# Substitutions in a minibinder against a SnoaL-like protein

The starting design is a 94-residue minibinder modelled against a SnoaL-like domain-containing protein from Pseudonocardiaceae. Its first strand pairs with a target strand, while its fourth helix lies across a charged stretch of helix and loop. All structures and binding effects here are computed, not measured.

Target sequence: MPERTKATLDEFFRRMSTGDTDGATELFADSVAWDIPGATDLVPWIGPRRNRAEIREFYDLLDKGLIKDRFDVERVFVDGPHAVAVGRLRSTIRSTGKVIQTAFSLEFEVDDDGRITKYLMLEDSWHVANAVQP

Starting design: RVIRIFTRAVVEIMDEVLDEAEARGLDEDDGFAFVTDELARRGPQARELAEYLREGRREALAADDTDPDAQPFSFAGMLEARDERRRHRRERAA

The predicted pose of the binder on its target:
Amino acid sequence: MPERTKATLDEFFRRMSTGDTDGATELFADSVAWDIPGATDLVPWIGPRRNRAEIREFYDLLDKGLIKDRFDVERVFVDGPHAVAVGRLRSTIRSTGKVIQTAFSLEFEVDDDGRITKYLMLEDSWHVANAVQP
Amino acid sequence: RVIRIFTRAVVEIMDEVLDEAEARGLDEDDGFAFVTDELARRGPQARELAEYLREGRREALAADDTDPDAQPFSFAGMLEARDERRRHRRERAA
């Protein structure tokens, strides 16, 4: 159902674009395959998460860990229940003052009820790990 | 078309400014100007948001368009989004 997938992603990004992370979290299924791979021993907010409560913790950790200077979603591709968003970001790490700038991709999967069941973000994980270290 | 994502902290600043503009009873044009001018004074991230809103409004007005989707860069639209964010936050806490 590509129209359902597109509708869910449009709503997710609309809620995110206005800072409504609580509303965005509501779009996830109760059980989700979430991951942001990288140096999980160094970067507190990355790594796998399983459900909405853990997703809320991610957004809280992100707010504590960095300043989101720029986060631009440049294109979204949809194919059936699958979608990929690509873009670029710039963030300042609060603890070190170091700046990260990286391209990213976000892979989603949306179920028949219109809920997000997969969220995989890929970015320059070396750059992120480096930035969180003094 | 670029979708820019802003943090809760920055948007909460905007929501406080929106509350003030609404309490003053400002119309669409005065409300928009008040909000974006005030945001521009509230630090670099809030200034980035003000610039994003101003650019979006210029693009919407230049299109002279009848496209309902061009309305998101309006004072009324910002108030509506504020109310929605507050509702979602209340529902999370419940």
């Amino acid at each position: 159902m590509p129209e359902r997938t597109k509708a869910t992603l449009d709503e997710f990004f609309r809620r995110m674009s206005t800072g409504d992370t609580d509303g965005a979290t509501e779009l996830f299924a109760d059980s989700v395959a979430w991951d942001i791979p990288g140096a999980t021993d160094l970067v507190p907010w990355i790594g796998p998460r399983r459900n909405r409560a853990e997703i809320r913790e991610f957004y809280d950790l992100l707010d504590k860990g960095l300043i989101k200077d720029r986060f631009d979603v440049e294109r979204v591709f949809v194919d059936g229940p699958h979608a990929v968003a690509v873009g670029r970001l710039r963030s300042t790490i609060r603890s070190t003052g170091k700046v990260i700038q990286t391209a990213f991709s976000l892979e989603f999967e949306v179920d028949d009820d219109g809920r997000i069941t997969k969220y995989l973000m890929l970015e320059d994980s070396w750059h992120v790990a480096n930035a969180v270290q003094p | 078309r670029v979708i820019r994502i802003f943090t809760r902290a920055v948007v909460e600043i905007m929501d406080e400014v929106l509350d003030e503009a609404e309490a003053r009873g400002l119309d669409e044009d005065d409300g928009f100007a008040f909000v974006t001018d005030e945001l521009a004074r509230r630090g670099p991230q809030a200034r980035e948001l003000a610039e994003y809103l101003r650019e979006g409004r210029r693009e919407a007005l230049a299109a002279d368009d009848t496209d309902p989707d061009a309305q998101p860069f309006s004072f009324a639209g910002m108030l509506e989004a504020r109310d929605e964010r507050r509702r979602h936050r209340r529902e999370r806490a419940a």

On the binder's strand, Ile3 and Ile5 form backbone hydrogen bonds with target Val73 and Phe71, and their side chains meet target Phe13, Met16 and Phe71. On helix 4, binder Glu84, Arg85, His88, Arg89 and Arg92 cover the region around target Asp20. Binder Arg4, Arg8 and Glu48 add salt bridges. Each step is compared with the incumbent, the best design so far.

## Step 1: valine 11 to isoleucine, glutamine 45 to glutamate, glutamate 80 to alanine

Predicted binding is essentially unchanged, and the starting design stays. Binder Ile11 keeps valine's contact with target Thr18 but loses target Gly19. Glu45 only grazes target Ile67, where glutamine rested against it. Binder position 80 has no lasting target contact with either side chain.

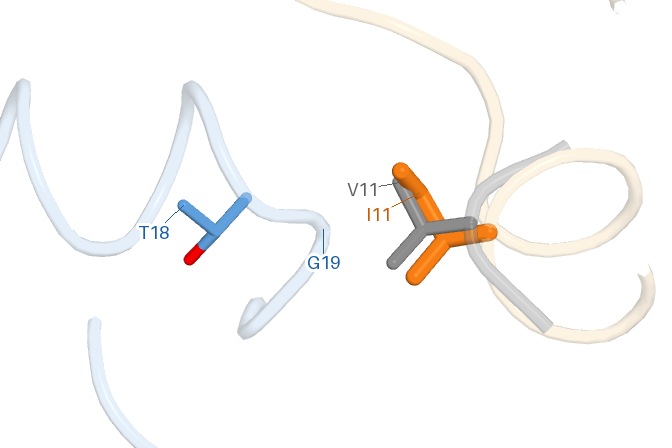
Valine 11 to isoleucine, with the old side chain in gray, the new one in orange, and target Thr18 and Gly19 in blue. These views use one predicted model apiece and draw its polar contacts as dashes; a bond that most other predictions lack is treated as absent in the text.

## Step 2: arginine 92 to tyrosine

The modelled interface is no better or worse, so arginine stays. In helix 4, tyrosine still lies against target Asp22 and Arg56. It gives up the salt bridge to the former but removes a positive charge beside the latter, effects that may cancel.

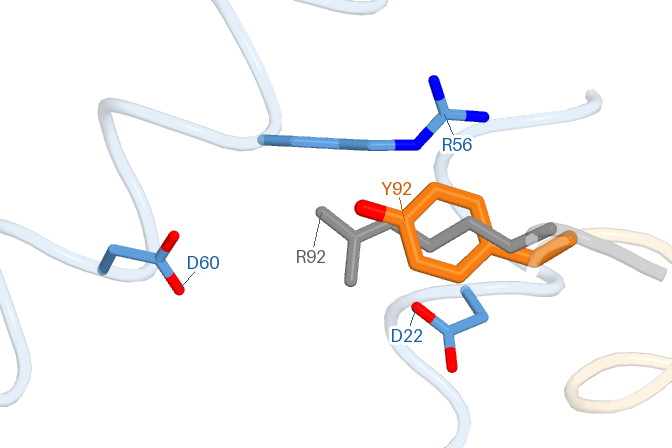
Arginine 92 to tyrosine, with target Asp22, Arg56 and Asp60.

## Step 3: leucine 49 to arginine

This variant is a far better predicted binder and becomes the incumbent. Leucine in helix 3 has no stable target contact, whereas the long, polar arginine hydrogen-bonds to the backbone of target Ser17. Binder Gln45 also gains a hydrogen bond to target Asp69, and Ala81 meets target Thr18. The benefit may therefore reflect how this particular design settles, as much as arginine's own bond.

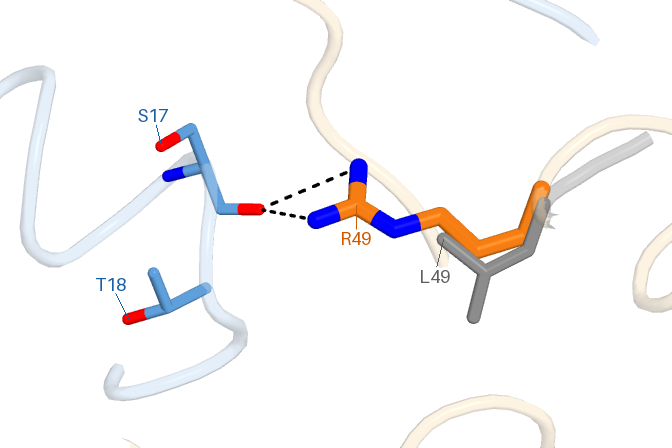
Leucine 49 to arginine, with target Ser17 and Thr18.

## Step 4: threonine 7 to valine, glutamine 45 to histidine, arginine 92 to histidine

Together these substitutions are predicted to impair binding, and they are dropped. Binder positions 7 and 45 both lose target Ile67. His92 hydrogen-bonds to target Arg56 but forfeits the salt bridge to target Asp22. Binder Arg8 also loses its bridge to target Asp60, so the cost cannot be assigned to one change.

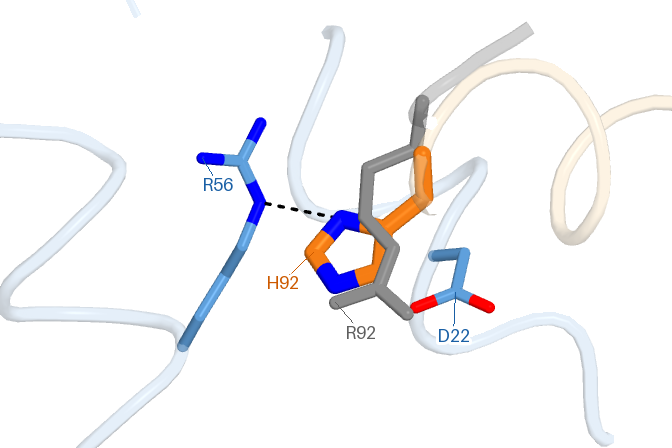
Arginine 92 to histidine, with target Asp22 and Arg56.

## Step 5: isoleucine 3 to histidine, arginine 4 to serine, arginine 85 to glutamine

The modelled interface deteriorates sharply, and the incumbent stands. The variant cannot be placed reliably, leaving its contacts unknown. In the incumbent, Ile3 rests on target Phe13, Arg4 pairs with target Asp72, and Arg85 bonds to the backbone of target Thr18. Disturbing the strand and helix 4 together may remove too much support.

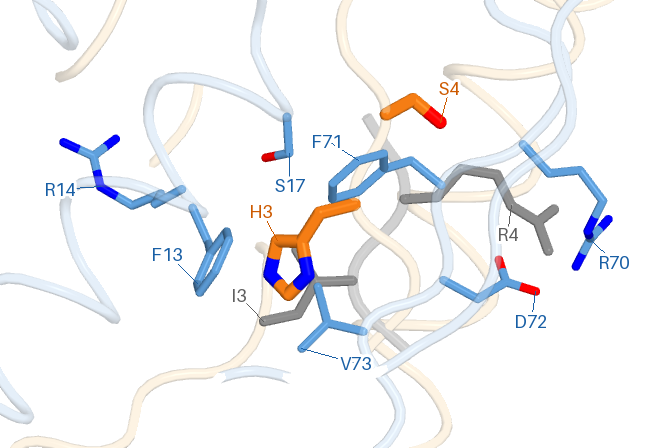
Isoleucine 3 to histidine and arginine 4 to serine, with target residues including Phe13, Arg70, Asp72 and Val73.

## Step 6: threonine 7 to lysine

Predicted binding holds level, and lysine is not kept. This loop position retains target Ile67 but loses target Lys68. Elsewhere, binder Arg8 switches its salt bridge from target Asp60 to Asp63, part of a reshuffle with no evident net benefit.

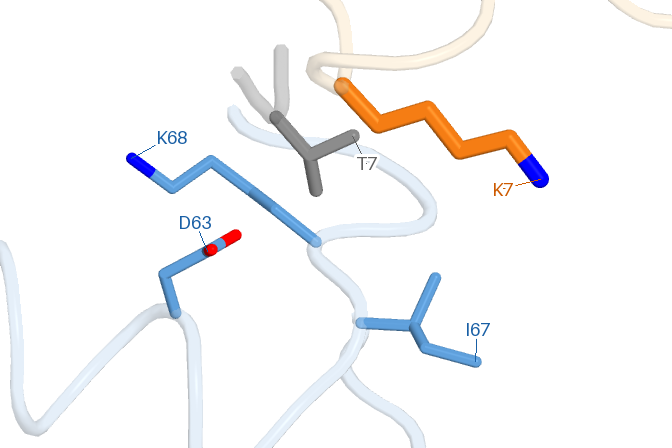
Threonine 7 to lysine, with target Asp63, Ile67 and Lys68.

## Step 7: histidine 88 to arginine

The result is a much poorer predicted binder, so histidine stays. From helix 4, His88 hydrogen-bonds to target Asp20 and fits against target Asp22 and Gly23. Arginine makes salt bridges with target Asp20 and Glu26, but brings its charge near target Arg15. Repulsion, or the loss of the compact ring's fit, may outweigh the new bridges.

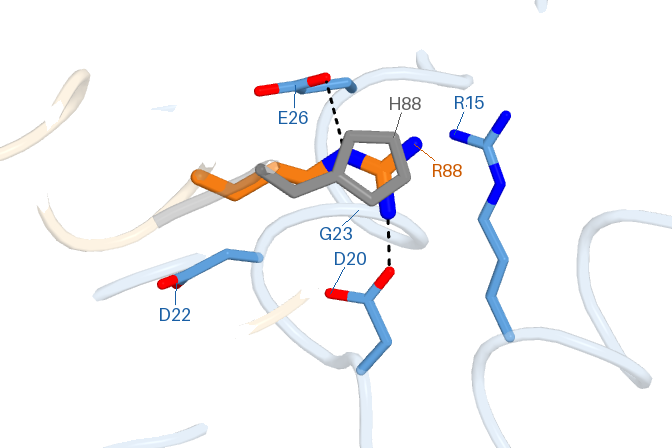
Histidine 88 to arginine, with target Arg15, Asp20, Asp22, Gly23 and Glu26.

## Step 8: isoleucine 5 to serine

This substitution is predicted to impair binding severely and is discarded. Binder Ile5 sits against target Met16 and Phe71, and with serine no dependable binding mode emerges. Serine could make the same backbone hydrogen bond, which suggests that the strand pairing needs hydrophobic side-chain packing to hold it.

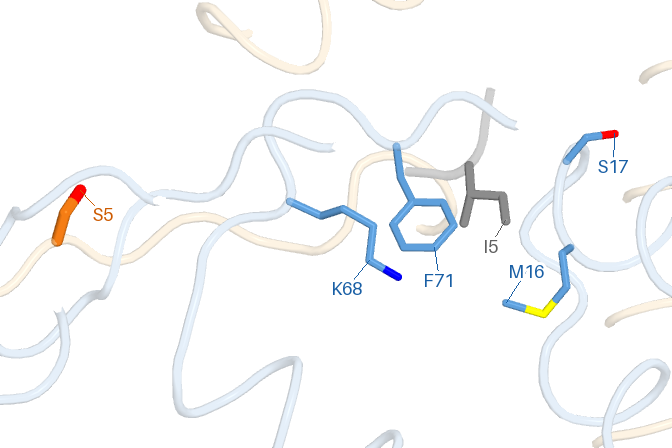
Isoleucine 5 to serine, laid onto the incumbent's pose, with target Met16, Ser17, Lys68 and Phe71.

## Step 9: phenylalanine 6 to proline

The modelled interface improves greatly, giving a new incumbent. In the loop after the binder's strand, phenylalanine only brushes the target, whereas proline nestles against target Ser17 and Gly19. Binder Ile3 gains packing with target Val73 and Arg8 a salt bridge with target Asp63, though Val11 loses its packing against target Gly19. Proline's small ring and restricted backbone plausibly help seat the neighbouring strand.

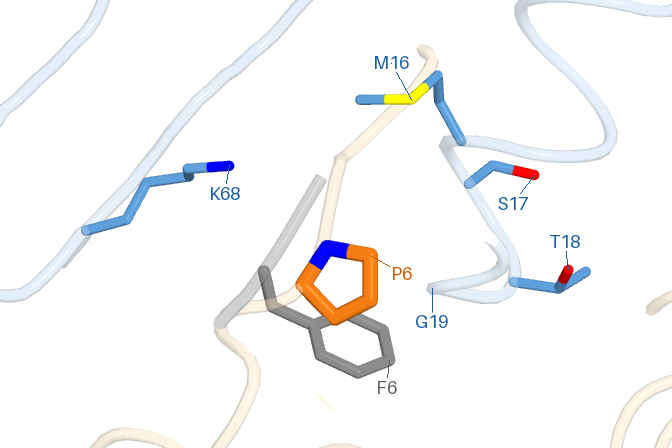
Phenylalanine 6 to proline, with target Met16, Ser17, Thr18, Gly19 and Lys68.

## Step 10: threonine 7 to serine, glutamate 48 to aspartate, aspartate 69 to leucine

The combination is a better predicted binder, and all three substitutions carry forward. Binder loop position 69, previously disengaged, now lays leucine against target Phe13 and Arg14, and binder Gln71 gains a hydrogen bond to that arginine. Asp48 preserves the salt bridge to target Arg70, while Ser7 only skims target Lys68. The added hydrophobic contact is a plausible cause, but it is not tested alone.

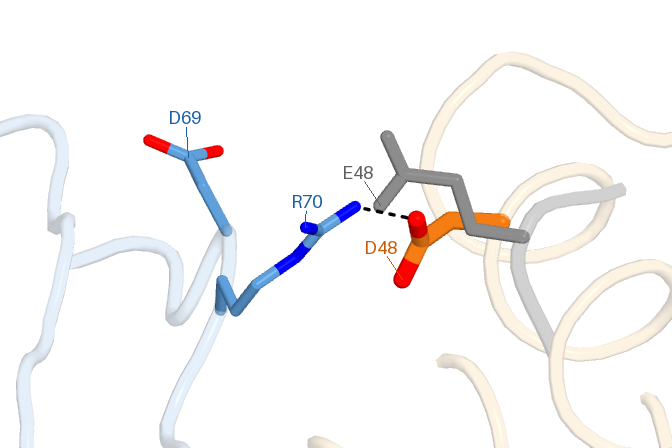
Glutamate 48 to aspartate, with target Asp69 and Arg70.

## Step 11: valine 11 to threonine

Little changes in predicted binding, and valine remains. Valine in helix 1 now only brushes target Thr18 and Gly19, while the similarly shaped threonine settles against the glycine. Contacts gained elsewhere, including a salt bridge from binder Arg92 to target Asp60, bring no clear advantage.

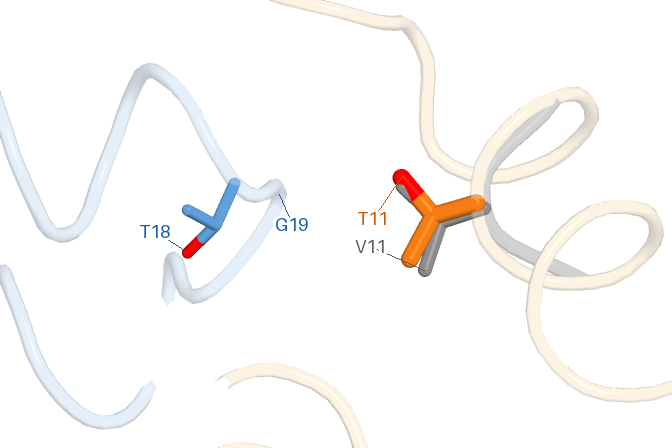
Valine 11 to threonine, with target Thr18 and Gly19.

## Step 12: isoleucine 3 to proline, arginine 85 to glycine, arginine 89 to glycine

This set yields a far poorer predicted binder and is rejected. No reliable placement is found. Proline lacks the amide hydrogen used in strand pairing and may disrupt the link to target Val73. The glycines remove side chains that reach target Thr18 and Asp22, and may loosen helix 4. Any of these could contribute.

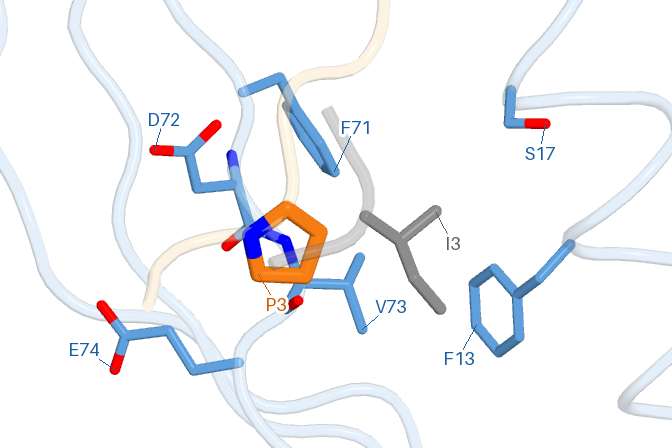
Isoleucine 3 to proline, laid onto the incumbent's pose, with target residues including Phe13, Phe71 and Val73.

## Step 13: arginine 92 to lysine

The variant is a comparable predicted binder and is not adopted. Lysine keeps arginine's contact with target Arg56 and adds target Asp22. As with tyrosine, this end of helix 4 appears to accept a different side chain.

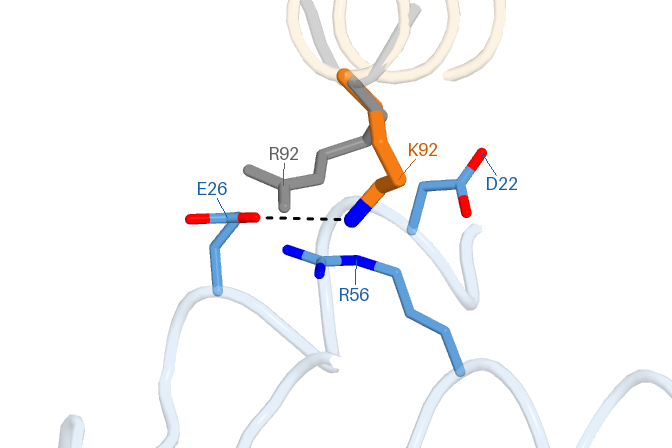
Arginine 92 to lysine, with target Asp22, Glu26 and Arg56.

## Step 14: arginine 85 to glutamate

Predicted binding stays about the same, and arginine is retained. Glutamate loses the hydrogen bond to the backbone of target Thr18 and puts negative charge near target Asp20 and Asp22. Binder Gln71 and Arg92 gain contacts, but these do not clearly explain why the charge reversal is tolerated.

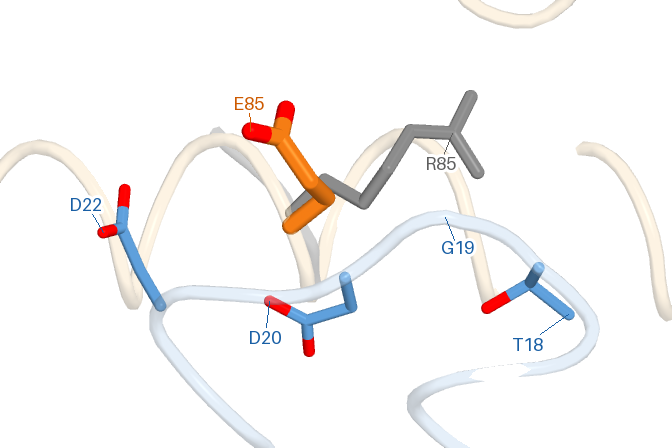
Arginine 85 to glutamate, with target Thr18, Gly19, Asp20 and Asp22.

## Step 15: valine 2 to tyrosine

The modelled interface neither improves nor deteriorates, so valine stays. Just before the binder's strand, tyrosine keeps the contact with target Asp72 and extends to target Glu74. An aromatic ring probably gains little against these acidic side chains.

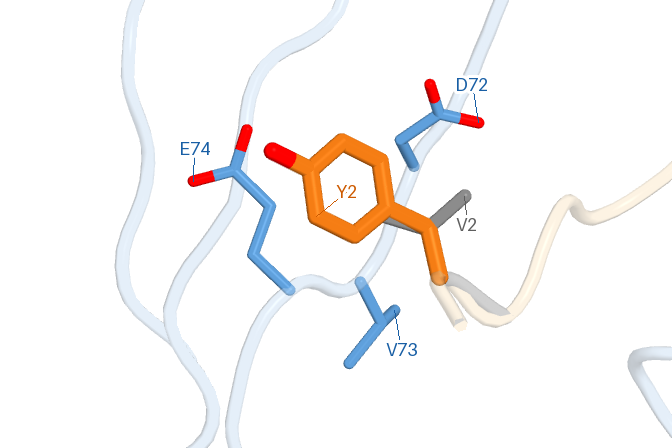
Valine 2 to tyrosine, with target Asp72, Val73 and Glu74.

## Step 16: isoleucine 3 to leucine

No appreciable effect on binding is predicted, and the incumbent stands. Leucine loses the packing against target Val73 but keeps the backbone hydrogen bond to it and still meets target Phe13. Either aliphatic shape seems to serve.

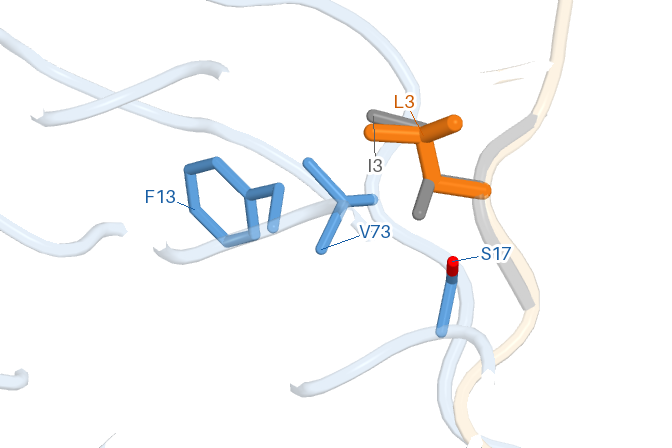
Isoleucine 3 to leucine, with target Phe13, Ser17 and Val73.

## Step 17: aspartate 48 to tryptophan, arginine 49 to alanine, glutamate 84 to tyrosine

The modelled interface deteriorates greatly, and none of these is kept. Trp48 trades the salt bridge with target Arg70 for contact with target Asp69. Ala49 cannot reach target Ser17, and Tyr84 loses the bridge to target Arg14, only grazing target Asp20. Depriving the target's arginines of these acidic partners is a plausible cause, though the substitutions are not separated.

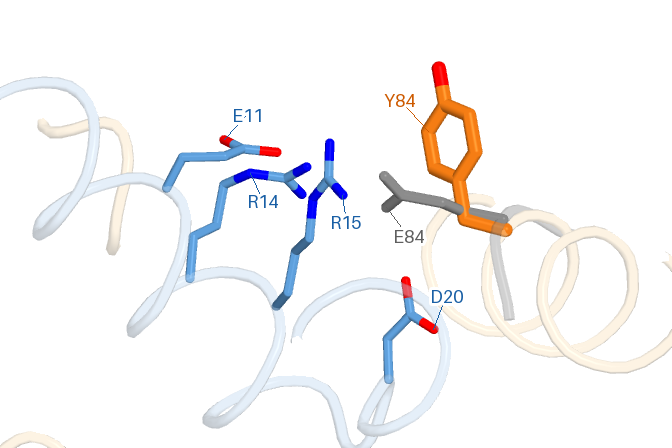
Glutamate 84 to tyrosine, with target Glu11, Arg14, Arg15 and Asp20.

## Step 18: arginine 41 to glutamate, glutamine 71 to leucine, proline 72 to leucine

These leave predicted binding much as it is and are set aside. Binder position 41 makes no sustained contact either way. Leu71 gives up the hydrogen bond to target Arg14, and binder Leu69 slips off target Phe13. Leu72 sits more firmly against target Thr18 than proline does, perhaps compensating.

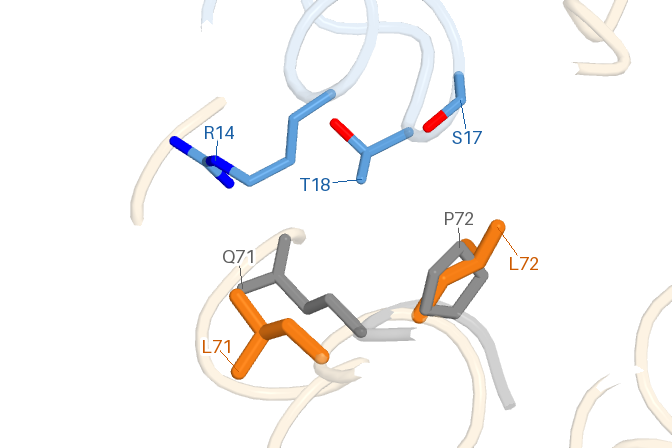
Glutamine 71 to leucine and proline 72 to leucine, with target Arg14, Ser17 and Thr18.

## Step 19: arginine 49 to leucine

The reversal is about as good a predicted binder as the incumbent, which keeps arginine. The hydrogen bond to target Ser17 disappears, while binder Gln45 bonds to target Asp69 and Arg92 pairs with target Asp60. Given the large effect in step 3, arginine's value appears to depend on context; the substitutions adopted since may make it dispensable.

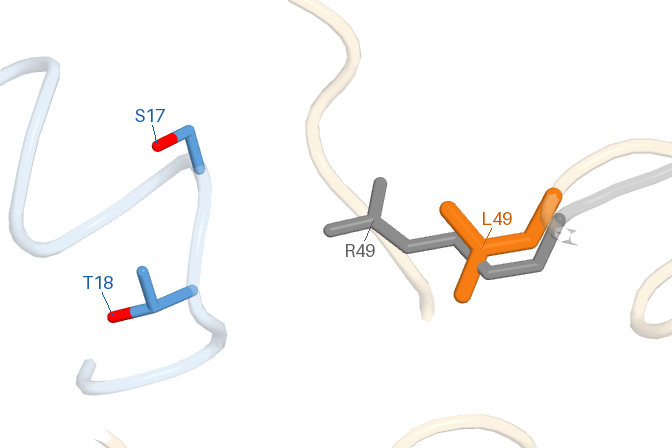
Arginine 49 to leucine, with target Ser17 and Thr18.

## The final design

The best design overall is the incumbent from step 10, a far better predicted binder than the start, with a confidently modelled interface. It differs from the start by carrying Pro6, Ser7, Asp48, Arg49 and Leu69.

Final sequence: RVIRIPSRAVVEIMDEVLDEAEARGLDEDDGFAFVTDELARRGPQARDRAEYLREGRREALAADDTDPLAQPFSFAGMLEARDERRRHRRERAA

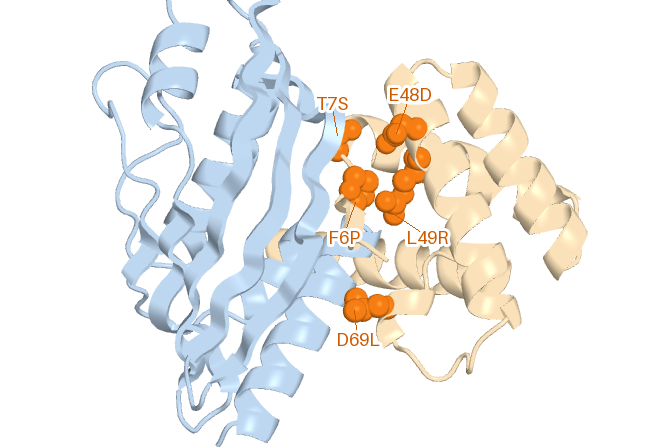
The final complex, with the target in pale blue, the binder in pale orange, and side chains that differ from the start as orange spheres.

## What this target wants from a binder

The predictions favor a binder strand paired with target Phe71 and Val73, with aliphatic side chains at binder positions 3 and 5 covering target Phe13 and Met16, followed by proline at 6. On helix 4 they favor histidine at 88, beside target Asp20. Arginine at binder position 49, reaching the backbone of target Ser17, helps greatly in one background but is dispensable in the final one.

Grouped substitutions give more tentative support to a hydrophobic residue at binder position 69, against target Phe13, and to acidic residues at binder positions 48 and 84, facing target Arg70 and Arg14. Binder positions 2, 7, 11, 85 and 92 tolerate the single substitutions tried.

The predictions argue against a small polar residue at binder position 5 and against arginine at 88, near target Arg15. Less directly, they disfavor histidine or proline at binder position 3, glycines in helix 4, and aromatic replacements for the binder's acids at 48 and 84.